# Editing a nanobody against a rubredoxin

The target is rubredoxin from Syntrophus aciditrophicus: MNPGREGKMEKYKCSVCFYVYDPERGDPKSGIPPGTAFEDLPDNWTCPMCRSAKSKFSPSKPRHFSHPPGS

The starting binder is a 126-residue nanobody (VHH): QVQLVESGGGLVQAGGSLRLSCAVSGRLLSNYDYGWFRQAPGKEREFVATIKWSDGTTLYADSVKGRFTISRDTAKNMVFLQMNSLKIEDTALYYCAVDEYDYDYYGYYYPLGLYWGQGTQVTVSS

Numbering runs sequentially along each chain, not by an antibody scheme. Every structure and outcome here is a computational prediction, untested by experiment.

The site spans target residues K13 to F18, M49 to R51 and S58 to H64. The binder's framework residues F37 and F47 meet target M49, and its D62 forms a salt bridge with target R51. CDR2 reaches target S15, V16 and C50, while CDR3 covers target K13, F18 and P59 to K61. Each trial edits the current lead, initially the starting binder, and is compared with it.

## Trial 1

With V98Y, D99I and P111T in CDR3, computed binding goes down sharply. Binder D99 originally forms a salt bridge with target K13 and packs on target F18, while V98 and P111 only graze the target. The variant has no reliable pose. Isoleucine cannot pair with a lysine's charge, which may matter, but the three edits cannot be separated. None is kept.

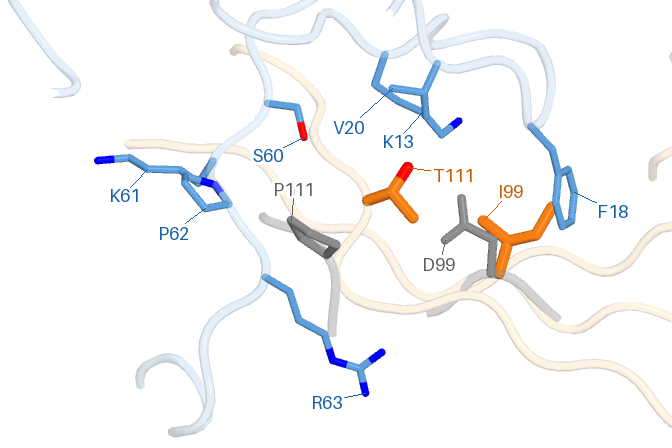
P111T and D99I, overlaid on the earlier pose near target K13, F18, S60 and K61, with old side chains gray, new ones orange and target residues blue. In every panel, a dashed line is a polar contact in that particular model; a bond that most other predictions lack is treated as absent in the text.

## Trial 2

T50N in CDR2 and Y108V in CDR3 are together predicted to be beneficial. Binder T50 hardly reaches target V16 and F18, whereas N50 packs against C17 and F18. Binder V108 retains the tyrosine's contacts with target P59 and K61, so a ring seems unnecessary there. The longer asparagine may fill its space better, though neither edit is isolated. This variant becomes the current lead.

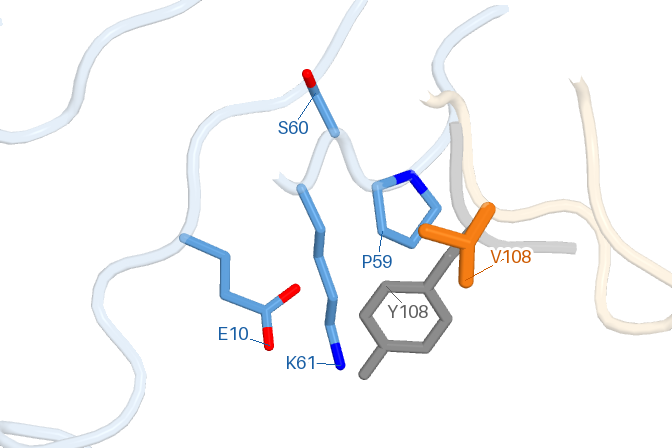
Y108V beside target P59, S60 and K61.

## Trial 3

Y109N in CDR3 is predicted to be neutral. Like the tyrosine, N109 rests against target K13 and S60 and makes backbone-to-backbone hydrogen bonds with P59 and K61. It adds a hydrogen bond to target S60 without apparent benefit. This position probably works largely through its main chain, which both residues supply. The current lead keeps Y109.

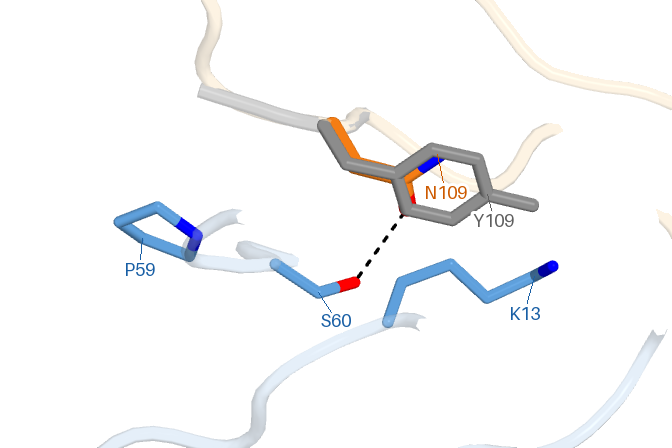
Y109N with target K13, P59 and S60.

## Trial 4

Computed binding goes down with L59K in CDR2 and Y109F in CDR3. Binder L59 packs on target C17 and C50, but K59 meets V16 instead, and the pose shifts. Binder F109 preserves the tyrosine's packing and backbone bonds. A charged lysine in a largely nonpolar patch is the likelier cause, although the lost tyrosine hydroxyl cannot be excluded. Both edits are dropped.

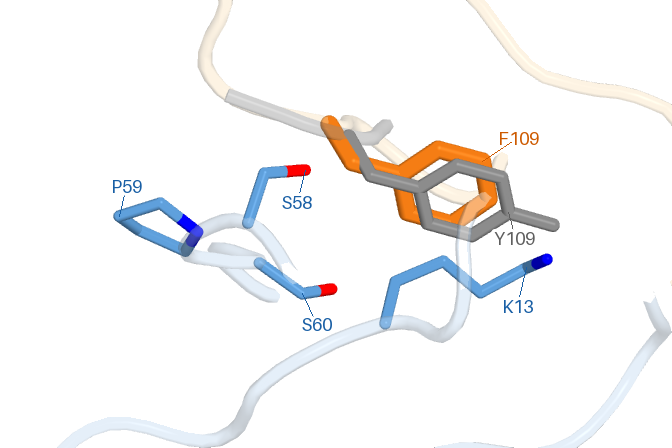
Y109F with target K13, S58, P59 and S60.

## Trial 5

L112F, a single CDR3 edit, makes computed binding go up. Both leucine and phenylalanine pack on target R63. An aromatic ring offers arginine a broad, flat face and the possibility of a cation–π interaction, which may explain the gain with the same partner. F112 joins the current lead.

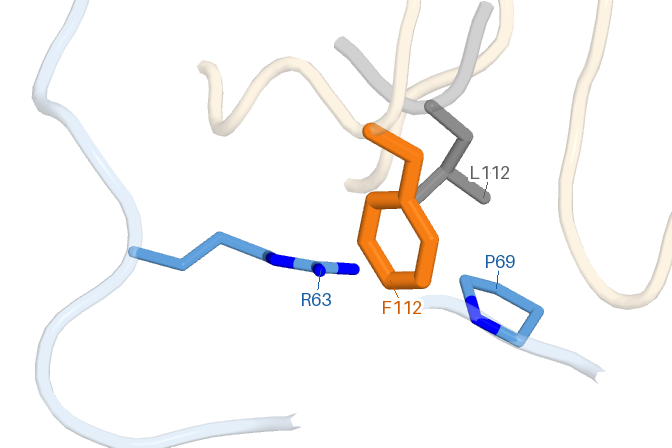
L112F near target R63 and P69.

## Trial 6

The CDR3 pair P111S and L114M is predicted to be deleterious. Binder P111 only brushes target S60, K61 and R63, whereas S111 makes a backbone hydrogen bond with K61. Binder M114 packs on target F18, as the leucine does. Both new residues are more flexible, a possible cost that the added bond fails to offset. The current lead is unchanged.

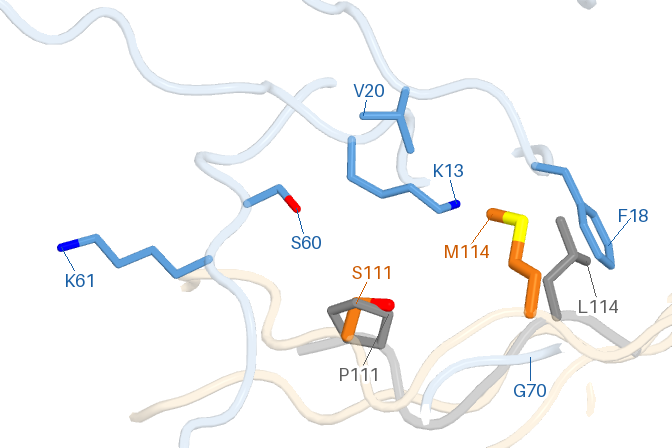
L114M and P111S near target F18, S60 and K61.

## Trial 7

With L114I alone, computed binding goes down. This CDR3 position still packs on target F18, and binder P111 even gains a backbone hydrogen bond to target R63. The contacts do not explain the loss. Isoleucine branches closer to the backbone than leucine and may fit the target's ring less well. L114 stays.

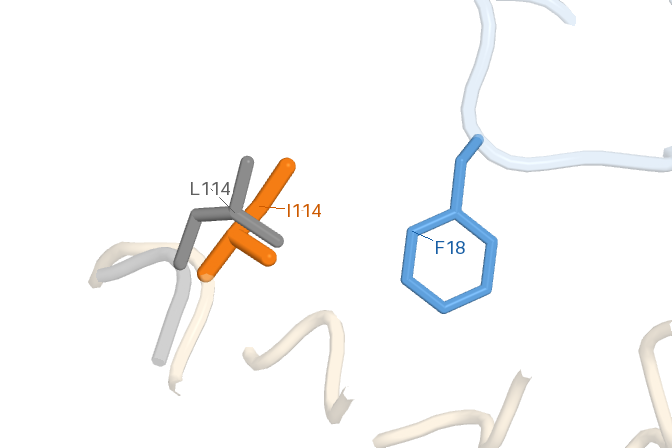
L114I against target F18.

## Trial 8

Y110D in CDR3 is predicted to be deleterious. The aspartate packs on target K61, as the tyrosine does, but the pose moves. Binder D104 gains a salt bridge with target K61, and binder P111 and L114 make new contacts. Meanwhile, binder D62 loses its bridge to target R51 and binder F112 leaves target R63. Placing an acid beside this lysine does not appear to replace the ring, and Y110 is retained.

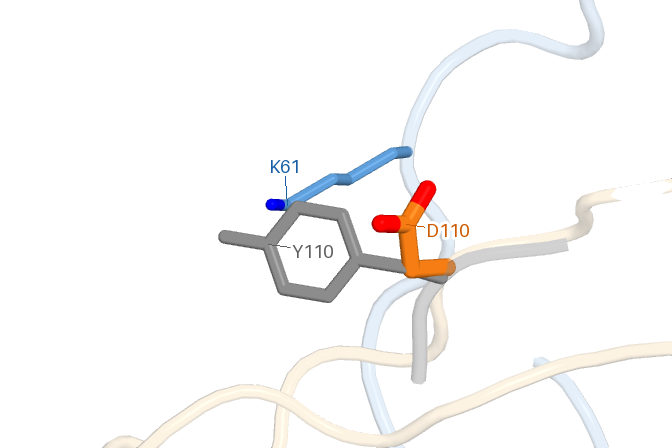
Y110D beside target K61, with the old binder overlaid on the new pose.

## Trial 9

Y110S sends computed binding steeply down. The small serine scarcely reaches target K61. Again the pose shifts, binder D104 and P111 engage that lysine, and binder F112 loses target R63. These two single edits suggest that the ring at 110 both covers the lysine's aliphatic stem and helps position CDR3. The edit is discarded.

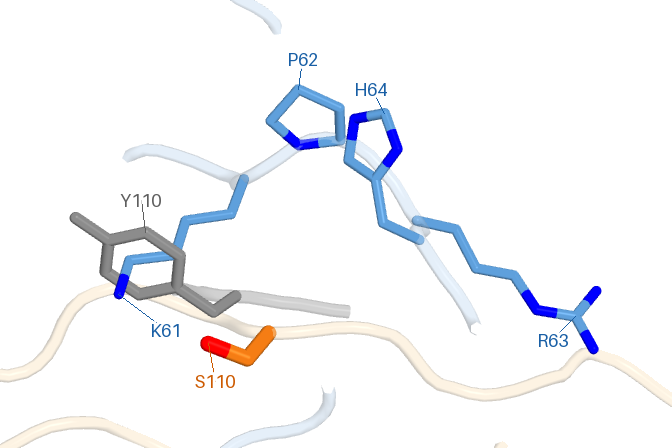
Y110S with target K61, P62, R63 and H64.

## Trial 10

Y109H and Y110W together leave computed binding about level. Binder H109 keeps the tyrosine's contacts and adds a hydrogen bond to target S60, while W110 still packs on target K61. Binder F112 loses target R63, but binder P111 now rests on target K61 and R63. The result fits a tolerant position 109 and a preference for an aromatic ring at 110. The current lead stands.

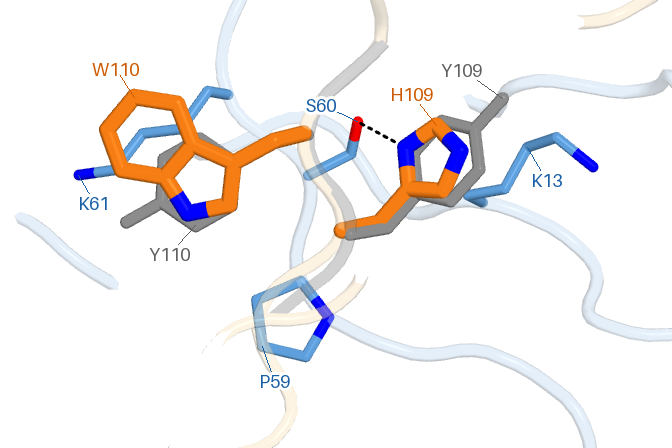
Y109H and Y110W near target K13, S60 and K61, with the old binder overlaid on the new pose.

## Trial 11

Computed binding goes up with L59A in CDR2 plus D99E and D102E in CDR3. Binder A59 gives up the leucine's packing on target V16 and C50, only skimming V16, while framework F47 gains contact with target C17. Binder E99 keeps the salt bridge to target K13 and the packing on F18. Position 102 has no lasting contact before or after. Extra room at 59 or glutamate's longer reach at 99 could help, but no edit can be credited alone. All three enter the current lead.

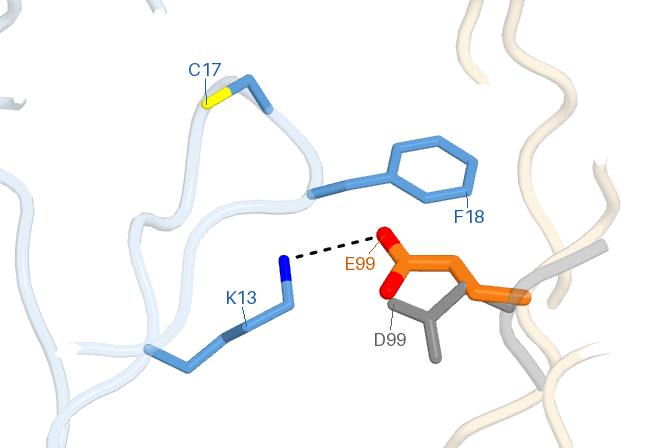
D99E with target K13, C17 and F18.

## Trial 12

N50T, V108G and L114D are predicted to be strongly deleterious in combination. Binder T50 keeps the asparagine's hydrogen bond to the target V16 backbone but loses its packing on C17 and F18. Binder G108 largely gives up target P59 and K61, and D114, unlike leucine, has no steady contact with target F18. Binder F112 also leaves target R63. Losing nonpolar contact across the site plausibly explains the drop. None of the edits is carried forward.

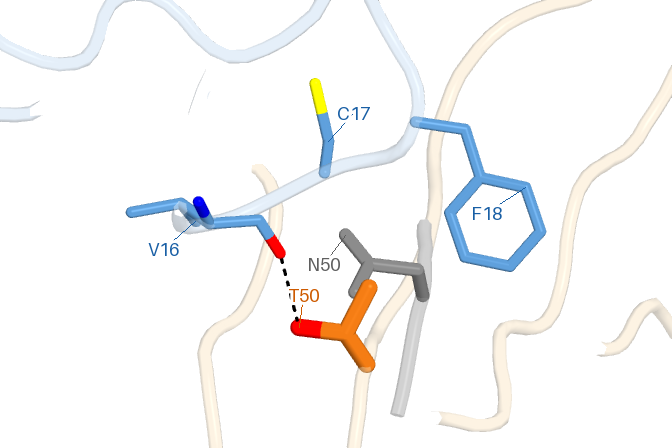
N50T with target V16, C17 and F18.

## Trial 13

With A59T and Y110S, computed binding goes down a long way. Binder T59 packs on target V16 more than the alanine does. Binder Y110 lies across target K61, P62 and R63, whereas S110 only grazes K61 and H64. Binder F112 moves from target R63 to H64, and binder D104 pairs with target K61. Since Y110S alone causes a large drop in trial 9, it is the probable cause here. The current lead remains.

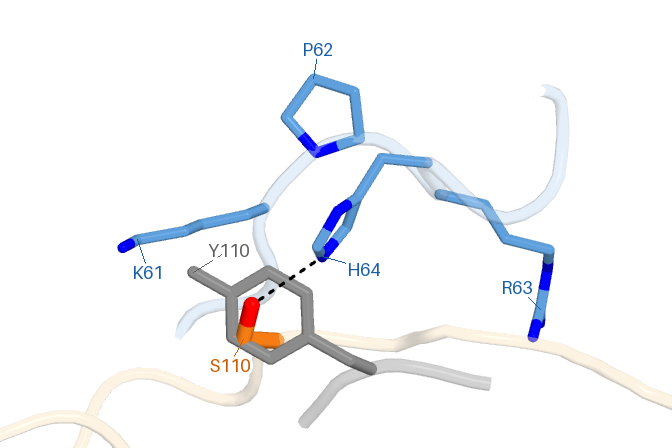
Y110S alongside target K61, P62, R63 and H64.

## Trial 14

The CDR3 edits E99F and G107S are predicted to be highly deleterious. In the current lead, E99 pairs with target K13 and packs on F18, and the G107 backbone hydrogen-bonds to target S58. The variant cannot be placed with confidence. As in trial 1, removing the acid at 99 accompanies loss of the pose, though serine could also disturb a loop shape that relies on glycine. Neither edit is kept.

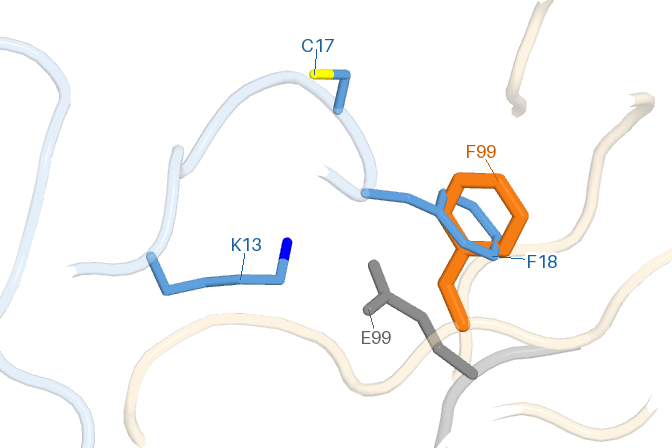
E99F, overlaid on the earlier pose, near target K13, C17 and F18.

## Trial 15

Y110N with F112T makes computed binding go down. Binder N110 holds target K61 but loses P62 and R63, and T112 trades packing on target R63 for a glancing contact with F65. Binder E99 switches its salt bridge from target K13 to R63, and binder L114 comes off target F18. Removing both rings appears to rearrange CDR3 well beyond the edited positions. The current lead retains both.

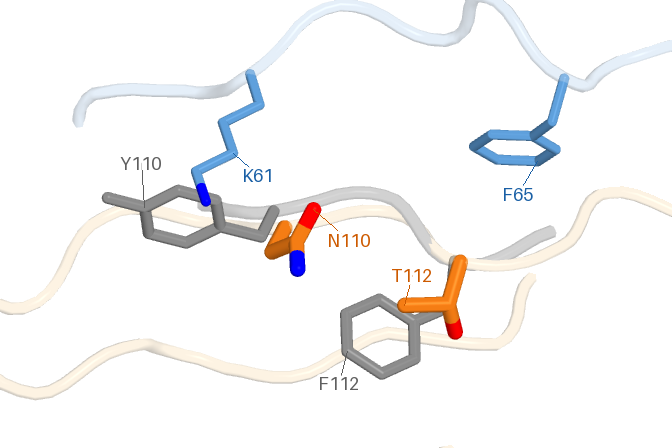
Y110N and F112T near target K61 and F65, with the old binder overlaid on the new pose.

## Trial 16

For V98I and Y110R, the prediction is strongly deleterious. Position 98 makes only marginal contact with target F18 either way. Binder R110 packs on target K61 but loses the tyrosine's contacts with P62 and R63. Length alone seems not to replace a ring, and a positive charge beside target K61 and R63 may be repelled. V98I could also contribute. Both edits are dropped.

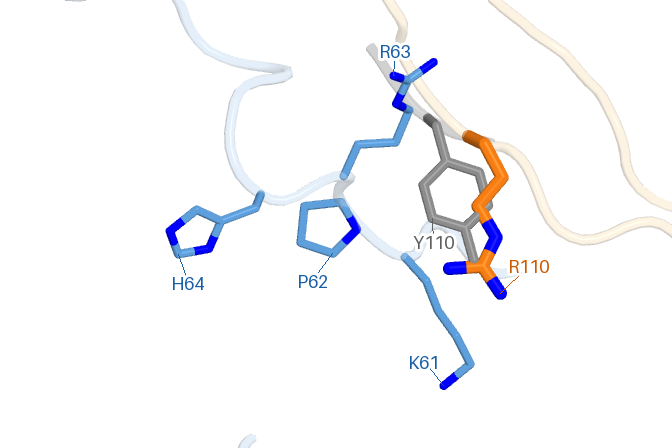
Y110R with target K61, P62, R63 and H64.

## Trial 17

Computed binding goes down heavily with N50S, Y103R and F112Y. In the current lead, N50 engages target V16, C17 and F18, Y103 lightly touches target K13 to S15 and S58, and F112 packs on target R63. No dependable pose emerges for the variant. Serine may be too short at 50, or arginine unwelcome near target K13, but the cause is unresolved. The current lead is unchanged.

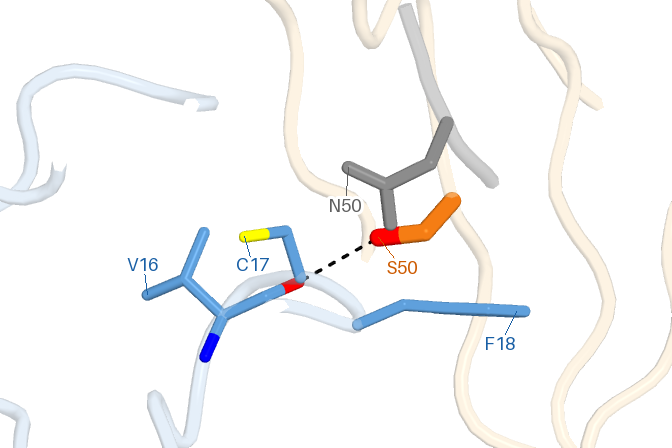
N50S near target V16, C17 and F18.

## Trial 18

K52E, G107T and F112W are together predicted to be severely deleterious. Binder K52 in CDR2 hydrogen-bonds to the target S15 backbone, whereas E52 hardly touches that residue. Binder T107 keeps the backbone bond to target S58, and W112 packs on target R63 while adding a backbone bond to it. Glutamate cannot donate a hydrogen bond as lysine does, making K52E a plausible cause, though strain from the two bulkier residues is also possible. The edits are not kept.

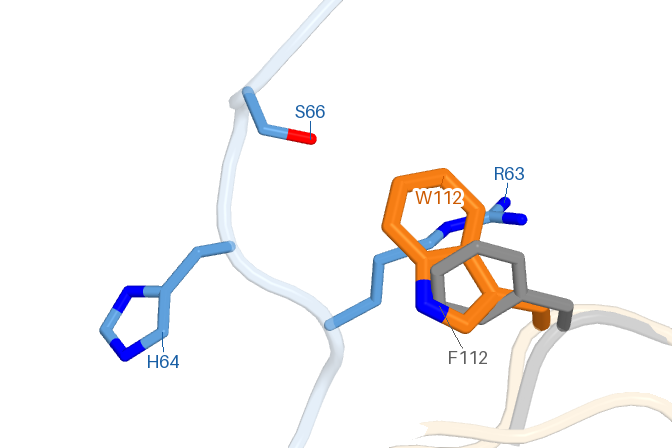
F112W with target R63, H64 and S66.

## The final design

The best design overall is the trial 11 variant: QVQLVESGGGLVQAGGSLRLSCAVSGRLLSNYDYGWFRQAPGKEREFVANIKWSDGTTAYADSVKGRFTISRDTAKNMVFLQMNSLKIEDTALYYCAVEEYEYDYYGVYYPFGLYWGQGTQVTVSS

It carries T50N, L59A, D99E, D102E, Y108V and L112F. Its computed binding is far above that of the starting binder, and its predicted interface is moderately confident.

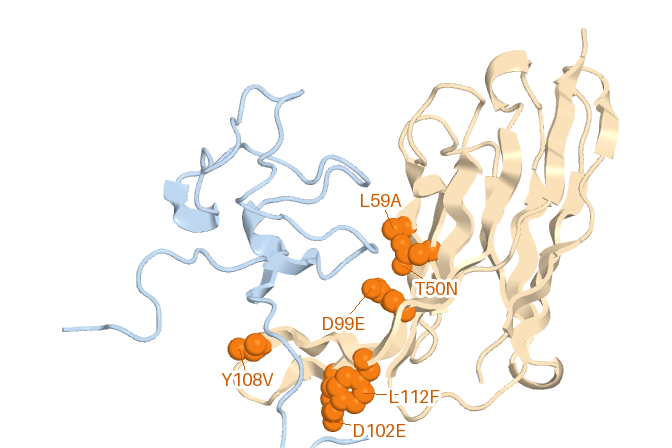
The final complex, with the target pale blue, the binder pale orange and side chains that differ from the start as orange spheres.

## What this target wants from a binder

The predictions favor nonpolar cover for target C17, F18 and M49, supplied by binder F37, F47 and L114. Leucine is preferred to isoleucine at 114. Nearby, the best design uses N50 and K52 to hydrogen-bond to the target backbone, a small alanine at 59, and an acid at 99 to pair with target K13. Support for these four choices comes only from combined edits.

Along target S58 to R63, binder G107 and Y109 supply backbone hydrogen bonds, and valine suffices at 108. Position 109 also accepts asparagine or histidine. The clearest predicted preferences are aromatic: tyrosine, or possibly tryptophan, at 110 against target K61, and phenylalanine over leucine at 112 against target R63.

The predictions disfavor small or charged residues at 110, and combinations that remove the acid at 99, reverse the charge at 52 or strip packing from target F18. An added hydrogen bond or salt bridge is not in itself a sign of improvement, since several variants gain one while computed binding stays level or goes down.